Changing a nanobody against bacterial small ribosomal subunit protein bS20

Target sequence: MPHHKSAEKRVKTNEQRRQRNVAAKSRLRHALKTVRGATTRAQAEAAYREAVSVLDRTASKGIIKRETADRHKARLALFCQKLPS

Starting nanobody, numbered sequentially like the target: QVQLQESGGGLVQAGGSLRLSCAASGRPLSDLVIAWFRQTPGKEREFVAAIDAGFGLTLYADSVKGRLTISRGNAKNTVSLQMNVLKPDDTAVYYCAAEDPDSILDEAYWGQGTQVTVSS

The two are predicted to dock like this:
């Protein structure tokens, strides 16, 4: 039965990976929107810390490239600088 | 749609200077965040610096603070990266990337890259 279980496990693992990637990108999108929805620098910076955490975890899982995570971090940091203190 | 072209790379001695340029077309710079990344073989692209040209705000990686300056370039719709006191560790292909500051999760537009080689 090992060969049948190996094939079945591979199919289940591929679907689980796809579902995890969709969920991870949804969490990432929400975290980025929370930063951009802030109206003060303090609110944005608090949301930014959470967004950095989500970006780092998403990159560590291989769901996005590290350079993509770094791009978003830079973009959001600049966004925070635009807001009033 | 944005297209980017880097220029200004070359060979330079340690302690020397180079000025890289990133020419953007398709959108005005005031609509864009331009970032510089660099990459050595076998490694991921590393963030160097970014500018929000419309707001004049800049951000630098800690590894380059005080040595590199990102600004609007002299030529129309360009960004400049002035690189001073270059070290062999600065040897890399340098890429500029453009993003719409209003987008979420959009892919970046990338240039083709320009090689910077710093000899000791």
């Amino acid at each position: 039965m090992p060969h049948h279980k190996s094939a079945e496990k591979r199919v289940k693992t591929n679907e689980q990976r796809r579902q995890r990637n969709v969920a991870a990108k949804s969490r990432l999108r929400h975290a980025l929107k929370t930063v951009r929805g802030a109206t003060t620098r303090a609110q944005a910076e608090a949301a930014y810390r959470e967004a950095v955490s989500v970006l780092d975890r998403t990159a560590s899982k291989g769901i996005i490239k590290r350079e993509t995570a770094d791009r978003h971090k830079a973009r959001l940091a600049l966004f925070c600088q635009k807001l009033p203190s | 749609q944005v297209q980017l072209q880097e220029s200004g790379g070359g060979l330079v001695q340690a302690g020397g200077s180079l000025r890289l340029s990133c020419a953007a077309s398709g959108r005005p710079l005031s609509d864009l965040v331009i970032a510089w990344f660099r990459q050595t073989p076998g490694k991921e692209r590393e963030f160097v610096a970014a500018i929000d040209a419309g707001f004049g705000l800049t951000l630098y990686a800690d590894s380059v603070k005080g040595r590199l300056t990102i600004s609007r370039g002299n030529a129309k719709n360009t960004v400049s990266l002035q690189m001073n006191v270059l070290k062999p560790d600065d040897t890399a292909v340098y890429y500029c990337a453009a993003e719409d500051p209003d987008s979420i999760l959009d892919e970046a537009y990338w240039g083709q890259g320009t090689q910077v080689t710093v000899s000791s």

All structures and binding effects here are model predictions, and experiments might show something different.

Round 1. In the nanobody's CDR2 loop, D52 forms a salt bridge with target K82. What does D to K at position 52 do?

Result: It is predicted to be harmful, so the starting design remains the running best. The lysine only grazes target L78. The likely cost is the salt bridge, which a positive side chain cannot make with K82.

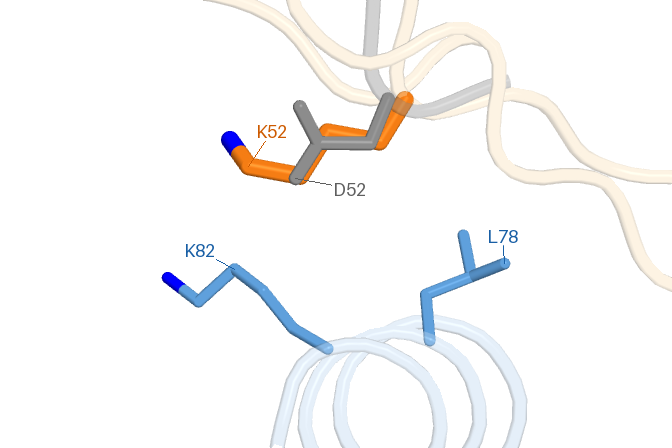
D to K at position 52 near target L78 and K82, with the old side chain gray, the new one orange and target residues blue. Throughout, dashed lines are the polar contacts of just the one model drawn; the text follows the consensus of the predictions, so the two can differ.

Round 2. D100, in CDR3, only brushes target R75. How does D to P at position 100 fare?

Result: A predicted gain, and it joins the running best. The backbone here now hydrogen-bonds to R75, and binder E44 pairs with target R66. Proline may steady the loop in a useful shape.

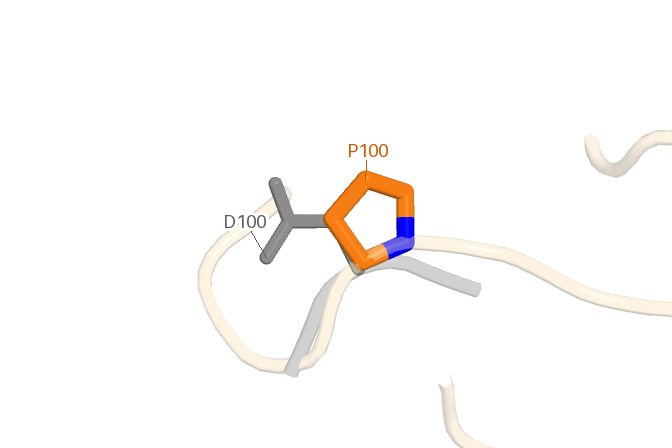
D to P at position 100, with no target residue close enough to draw.

Round 3. Next door, E99 forms salt bridges with target R71 and R75 and lies against R75. What about E to D at position 99?

Result: It is predicted to be helpful and is carried forward. Aspartate keeps the bridges and rests against both arginines, though binder E44 loses target R66. The shorter acid may fit more snugly in this setting.

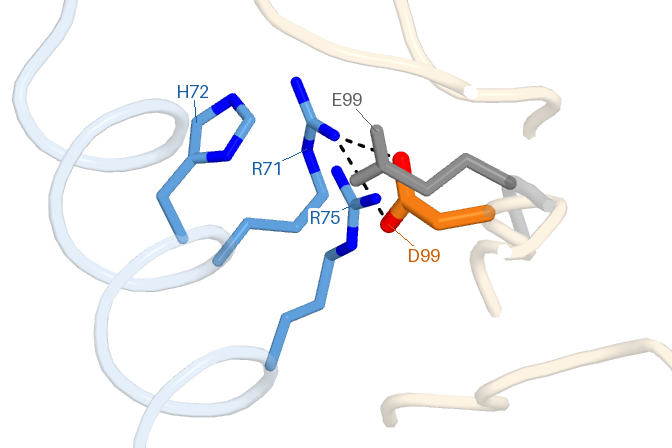
E to D at position 99, with target R71, H72 and R75.

Round 4. L59, in CDR2, sits against target A74 and L78. What follows from L to F at position 59?

Result: The change is predicted to be harmless but no help, and leucine stays. The ring also reaches target A77, yet this nonpolar patch seems equally well served by either residue.

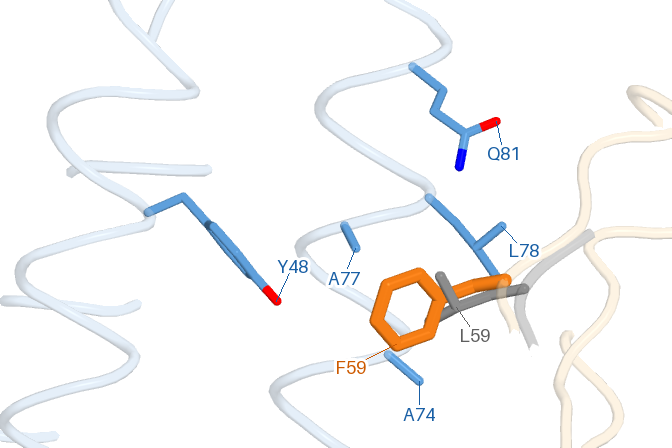
L to F at position 59, with target Y48, A74, A77, L78 and Q81.

Round 5. D99 is salt-bridged to target R71 and R75. What happens with D to V at position 99?

Result: A large predicted loss, so aspartate stays. The variant cannot be placed reliably on the target, leaving no new contacts to read. Presumably a nonpolar side chain leaves the arginines without their charged partner.

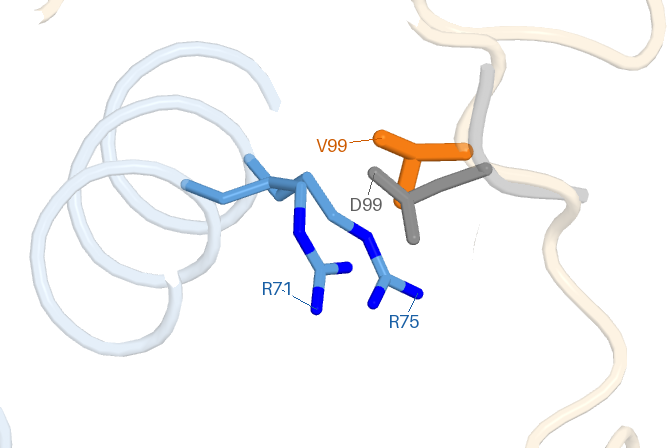
D to V at position 99, the variant laid onto the earlier design's pose, with target R71 and R75.

Round 6. V33, in CDR1, leans on target R75. How does V to L at position 33 turn out?

Result: It is expected to hurt and is dropped. Leucine touches target L78 as well as R75, but binder D99 no longer lies against R75. The extra bulk may disturb that neighboring fit.

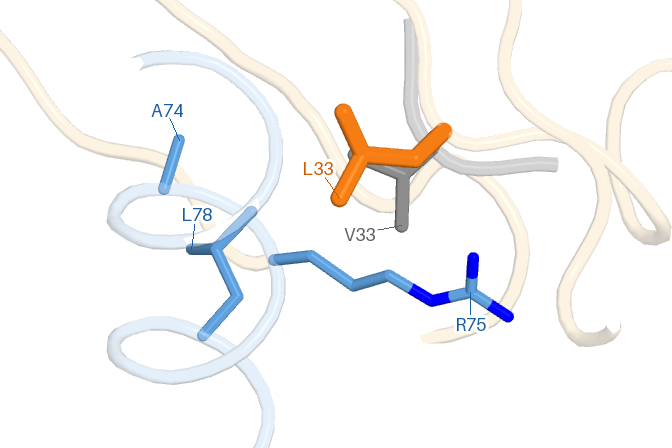
V to L at position 33, with target A74, R75 and L78.

Round 7. I51, in CDR2, has only glancing contact with target L78. What comes of I to V at position 51?

Result: Predicted binding is about the same, and isoleucine stays. Valine is just as marginal to L78, so the missing methyl group probably contributes little.

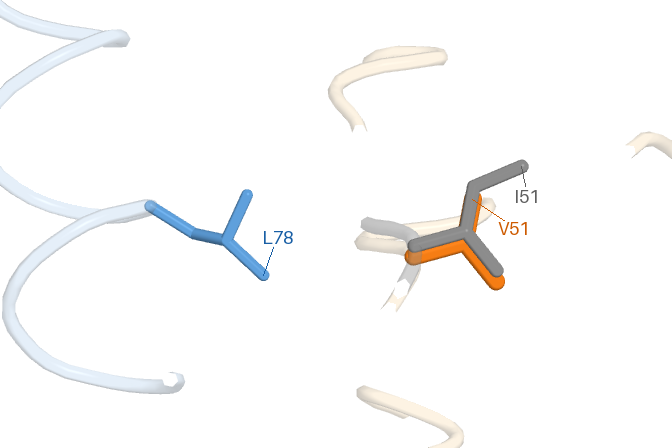
I to V at position 51, with target L78.

Round 8. Back at D99, the partner of target R71 and R75, what does D to T at position 99 bring?

Result: The variant is a poorer predicted binder and is set aside. Threonine touches R75 without any salt bridge, and binder E107 gains a backbone hydrogen bond to R71. A hydroxyl is apparently no substitute for a charge.

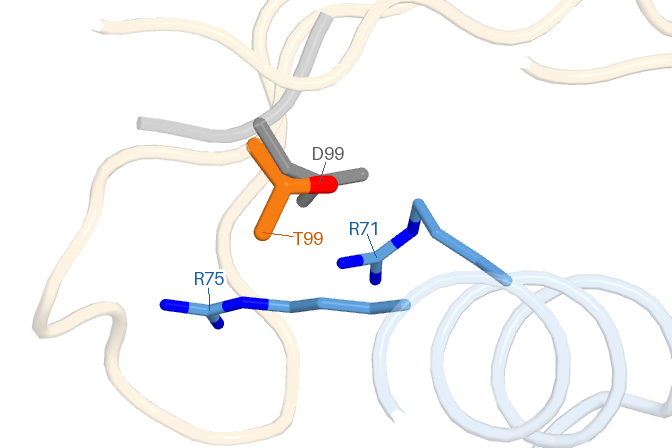
D to T at position 99, with target R71 and R75.

Round 9. L105, in CDR3, rests against target K25, L28 and R29. What is the effect of L to N at position 105?

Result: This is a better predicted binder and becomes the running best. Asparagine hydrogen-bonds to K25, which binder I104 now also touches. A backbone hydrogen bond to target H72 passes from binder I104 to S103, and binder T58 gains one to target Q81. A polar amide plausibly suits this charged surface, though the rearranged contacts may contribute too.

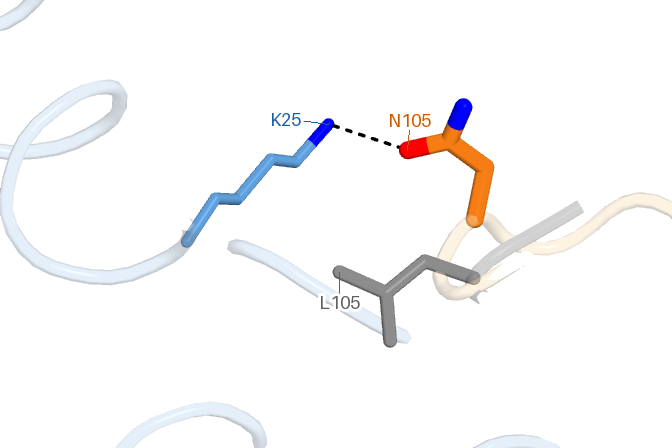
L to N at position 105, the old binder laid onto the new pose, with target K25.

Round 10. F55, in CDR2, lies against target K82. What about F to W at position 55?

Result: No real predicted difference, so phenylalanine stays. Tryptophan meets the same lysine, and its larger ring seems to find nothing more.

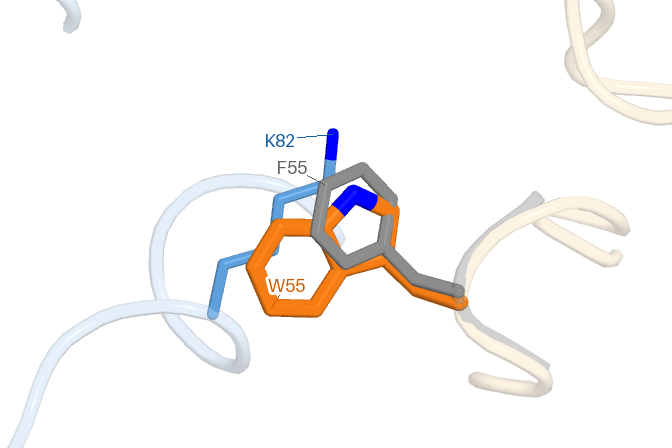
F to W at position 55, with target K82.

Round 11. V33 still rests on target R75. How does V to A at position 33 fare?

Result: It is expected to hurt badly and is discarded. Alanine hardly reaches R75, and binder L59 loses target L78. With leucine also unfavorable, this space appears to suit something of valine's size.

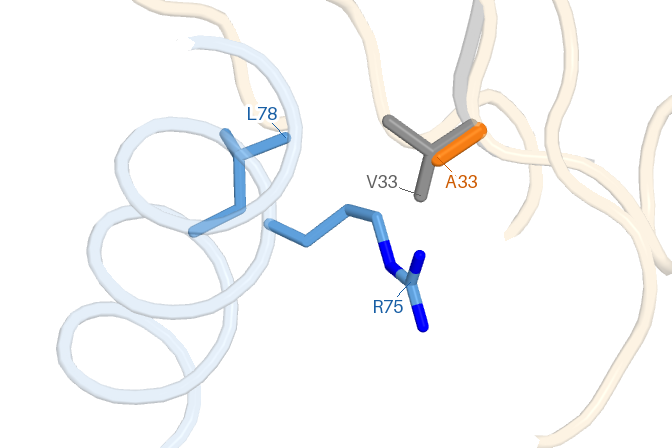
V to A at position 33, with target R75 and L78.

Round 12. L57, in CDR2, contacts target Q81 and K82. What follows from L to S at position 57?

Result: It is predicted to be harmless, without a gain, and leucine stays. Serine keeps Q81 but gives up K82, suggesting that leucine's contact with the lysine matters little.

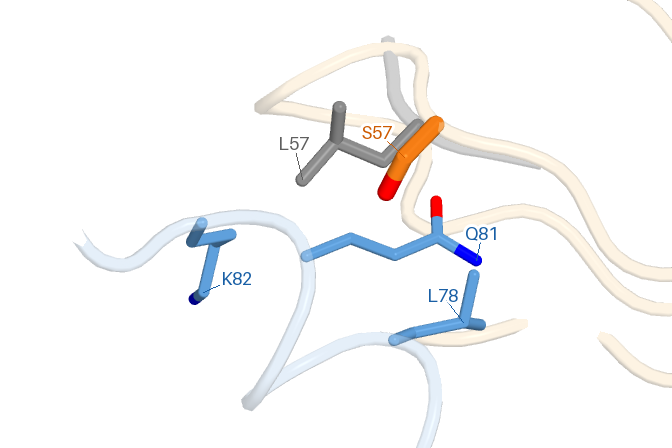
L to S at position 57, with target L78, Q81 and K82.

Round 13. D52 remains paired with target K82. What does D to G at position 52 do?

Result: A large predicted loss, and aspartate is retained. Glycine only skims target L78, and binder T58 loses its backbone hydrogen bond to target Q81. As with lysine, the salt bridge is gone, and glycine may also loosen the loop.

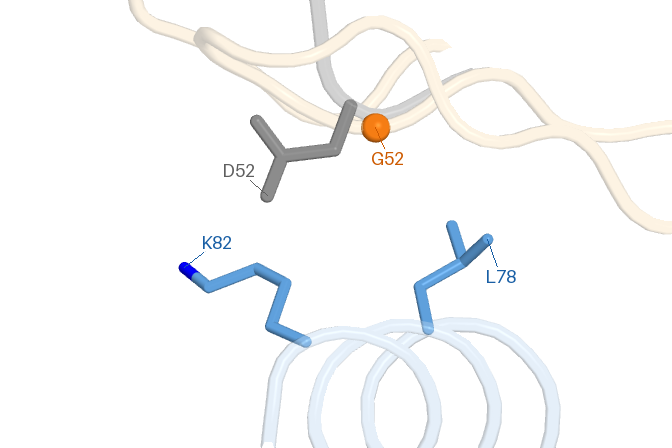
D to G at position 52, with target L78 and K82.

Round 14. A50, in CDR2, lightly touches target A74 and L78. How does A to V at position 50 turn out?

Result: It is predicted to be harmful, so alanine stays. Valine presses against both target residues, but binder L59 loses them and binder T58 loses its bond to target Q81. Valine probably crowds out its neighbor, and new CDR3 backbone bonds to target R36 and R75 do not compensate.

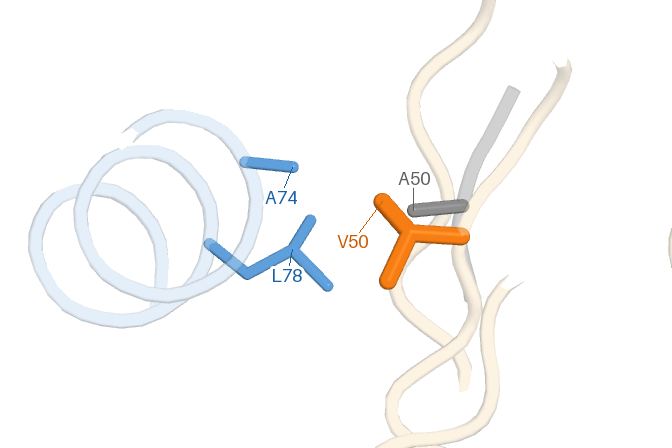
A to V at position 50, with target A74 and L78.

Round 15. Returning to F55, which lies on target K82, what comes of F to Y at position 55?

Result: Predicted binding is essentially unchanged, and the running best stands. Tyrosine keeps the K82 contact, so the aromatic rings seem interchangeable here.

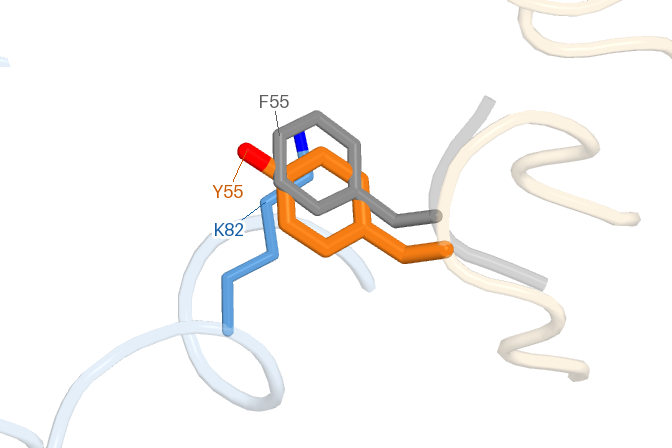
F to Y at position 55, with target K82.

Round 16. V33 sits against target R75 in a binder that now carries N105. What does V to L at position 33 do in this setting?

Result: Again a predicted loss, and valine stays. Leucine touches R75 and L78 as before, while CDR3 gains backbone bonds to target R71 and R75 and loses one to target H72. The side effects differ from round 6, but both outcomes fit a side chain too bulky for its place.

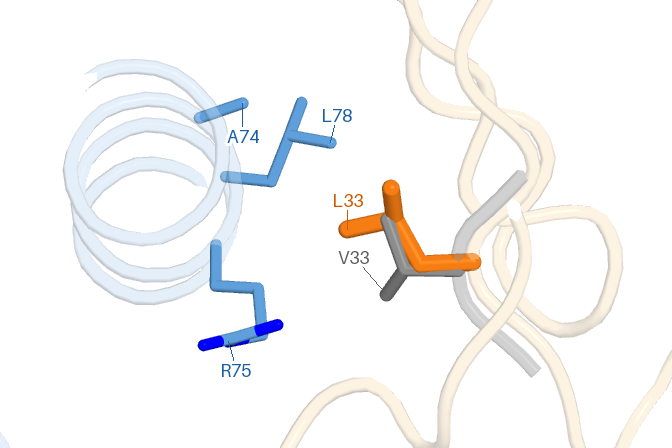
V to L at position 33 in the N105 binder, with target A74, R75 and L78.

Round 17. D99 still bridges to target R71 and R75. What happens on reversing round 3, with D to E at position 99?

Result: The change is predicted to be neutral, and aspartate stays. Glutamate keeps the salt bridges, while binder I104 loses target K25 and L28 and other contacts form. The contacts do not explain why aspartate's earlier edge disappears, but charge seems to matter more than length.

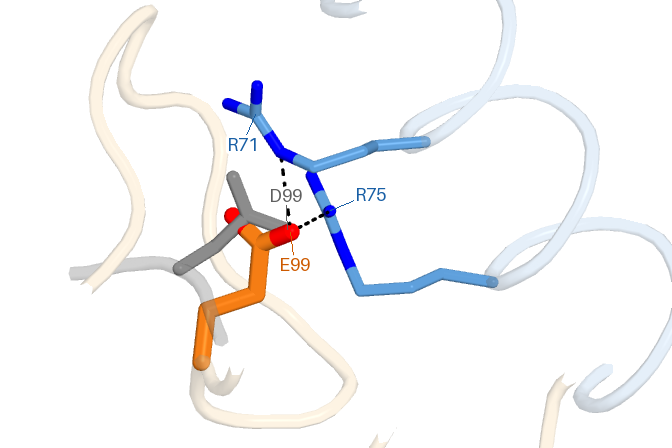
D to E at position 99, with target R71 and R75.

Round 18. E107, in CDR3, just grazes target R71. What about E to D at position 107?

Result: It is expected neither to help nor to hurt, and is not kept. Aspartate has no lasting contact with the target, and there was probably little to lose.

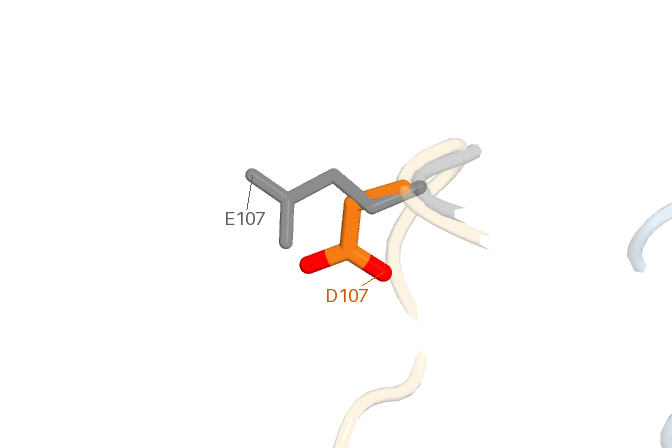
E to D at position 107, with no target residue close enough to draw.

Round 19. With D99 paired to target R71 and R75, what does D to N at position 99 bring?

Result: A poorer predicted binder, so aspartate remains. Asparagine touches both arginines and hydrogen-bonds to R71, but forms no salt bridge, and binder D106 loses target I64. Since the shape is so similar, the missing charge is the likely cause.

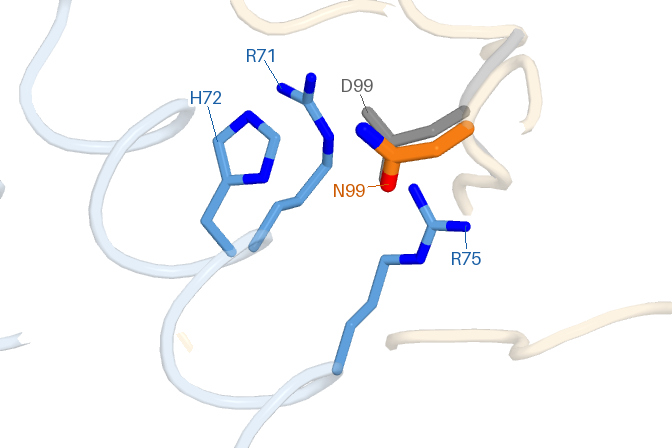
D to N at position 99, with target R71, H72 and R75.

The best design overall comes from round 9 and carries D99, P100 and N105. It is a far better predicted binder than the start, with a confidently modelled interface.

Final sequence: QVQLQESGGGLVQAGGSLRLSCAASGRPLSDLVIAWFRQTPGKEREFVAAIDAGFGLTLYADSVKGRLTISRGNAKNTVSLQMNVLKPDDTAVYYCAADPPDSINDEAYWGQGTQVTVSS

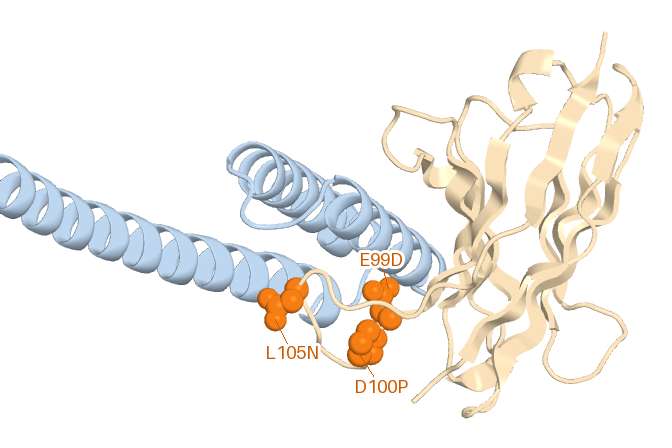
The final complex, with the target pale blue, the binder pale orange and side chains that differ from the start as orange spheres.

What does this target want from a binder? Its helical surface is rich in positive charge, and the predictions favor well-placed acids: aspartate or glutamate at binder position 99 for target R71 and R75, and aspartate at 52 for target K82. They also favor proline at 100, asparagine at 105 facing target K25, valine at 33 against target R75, and a small alanine at 50 that leaves room for leucine or phenylalanine at 59 on target A74, A77 and L78.

Binder F37, F47, I104, D106, A108 and W110 also contact the target in the model, but are untested. Positions 51, 55, 57 and 107 tolerate the changes tried. The predictions argue against removing the charge at 52 or 99, enlarging 50, or making 33 larger or smaller, even when a change adds contacts.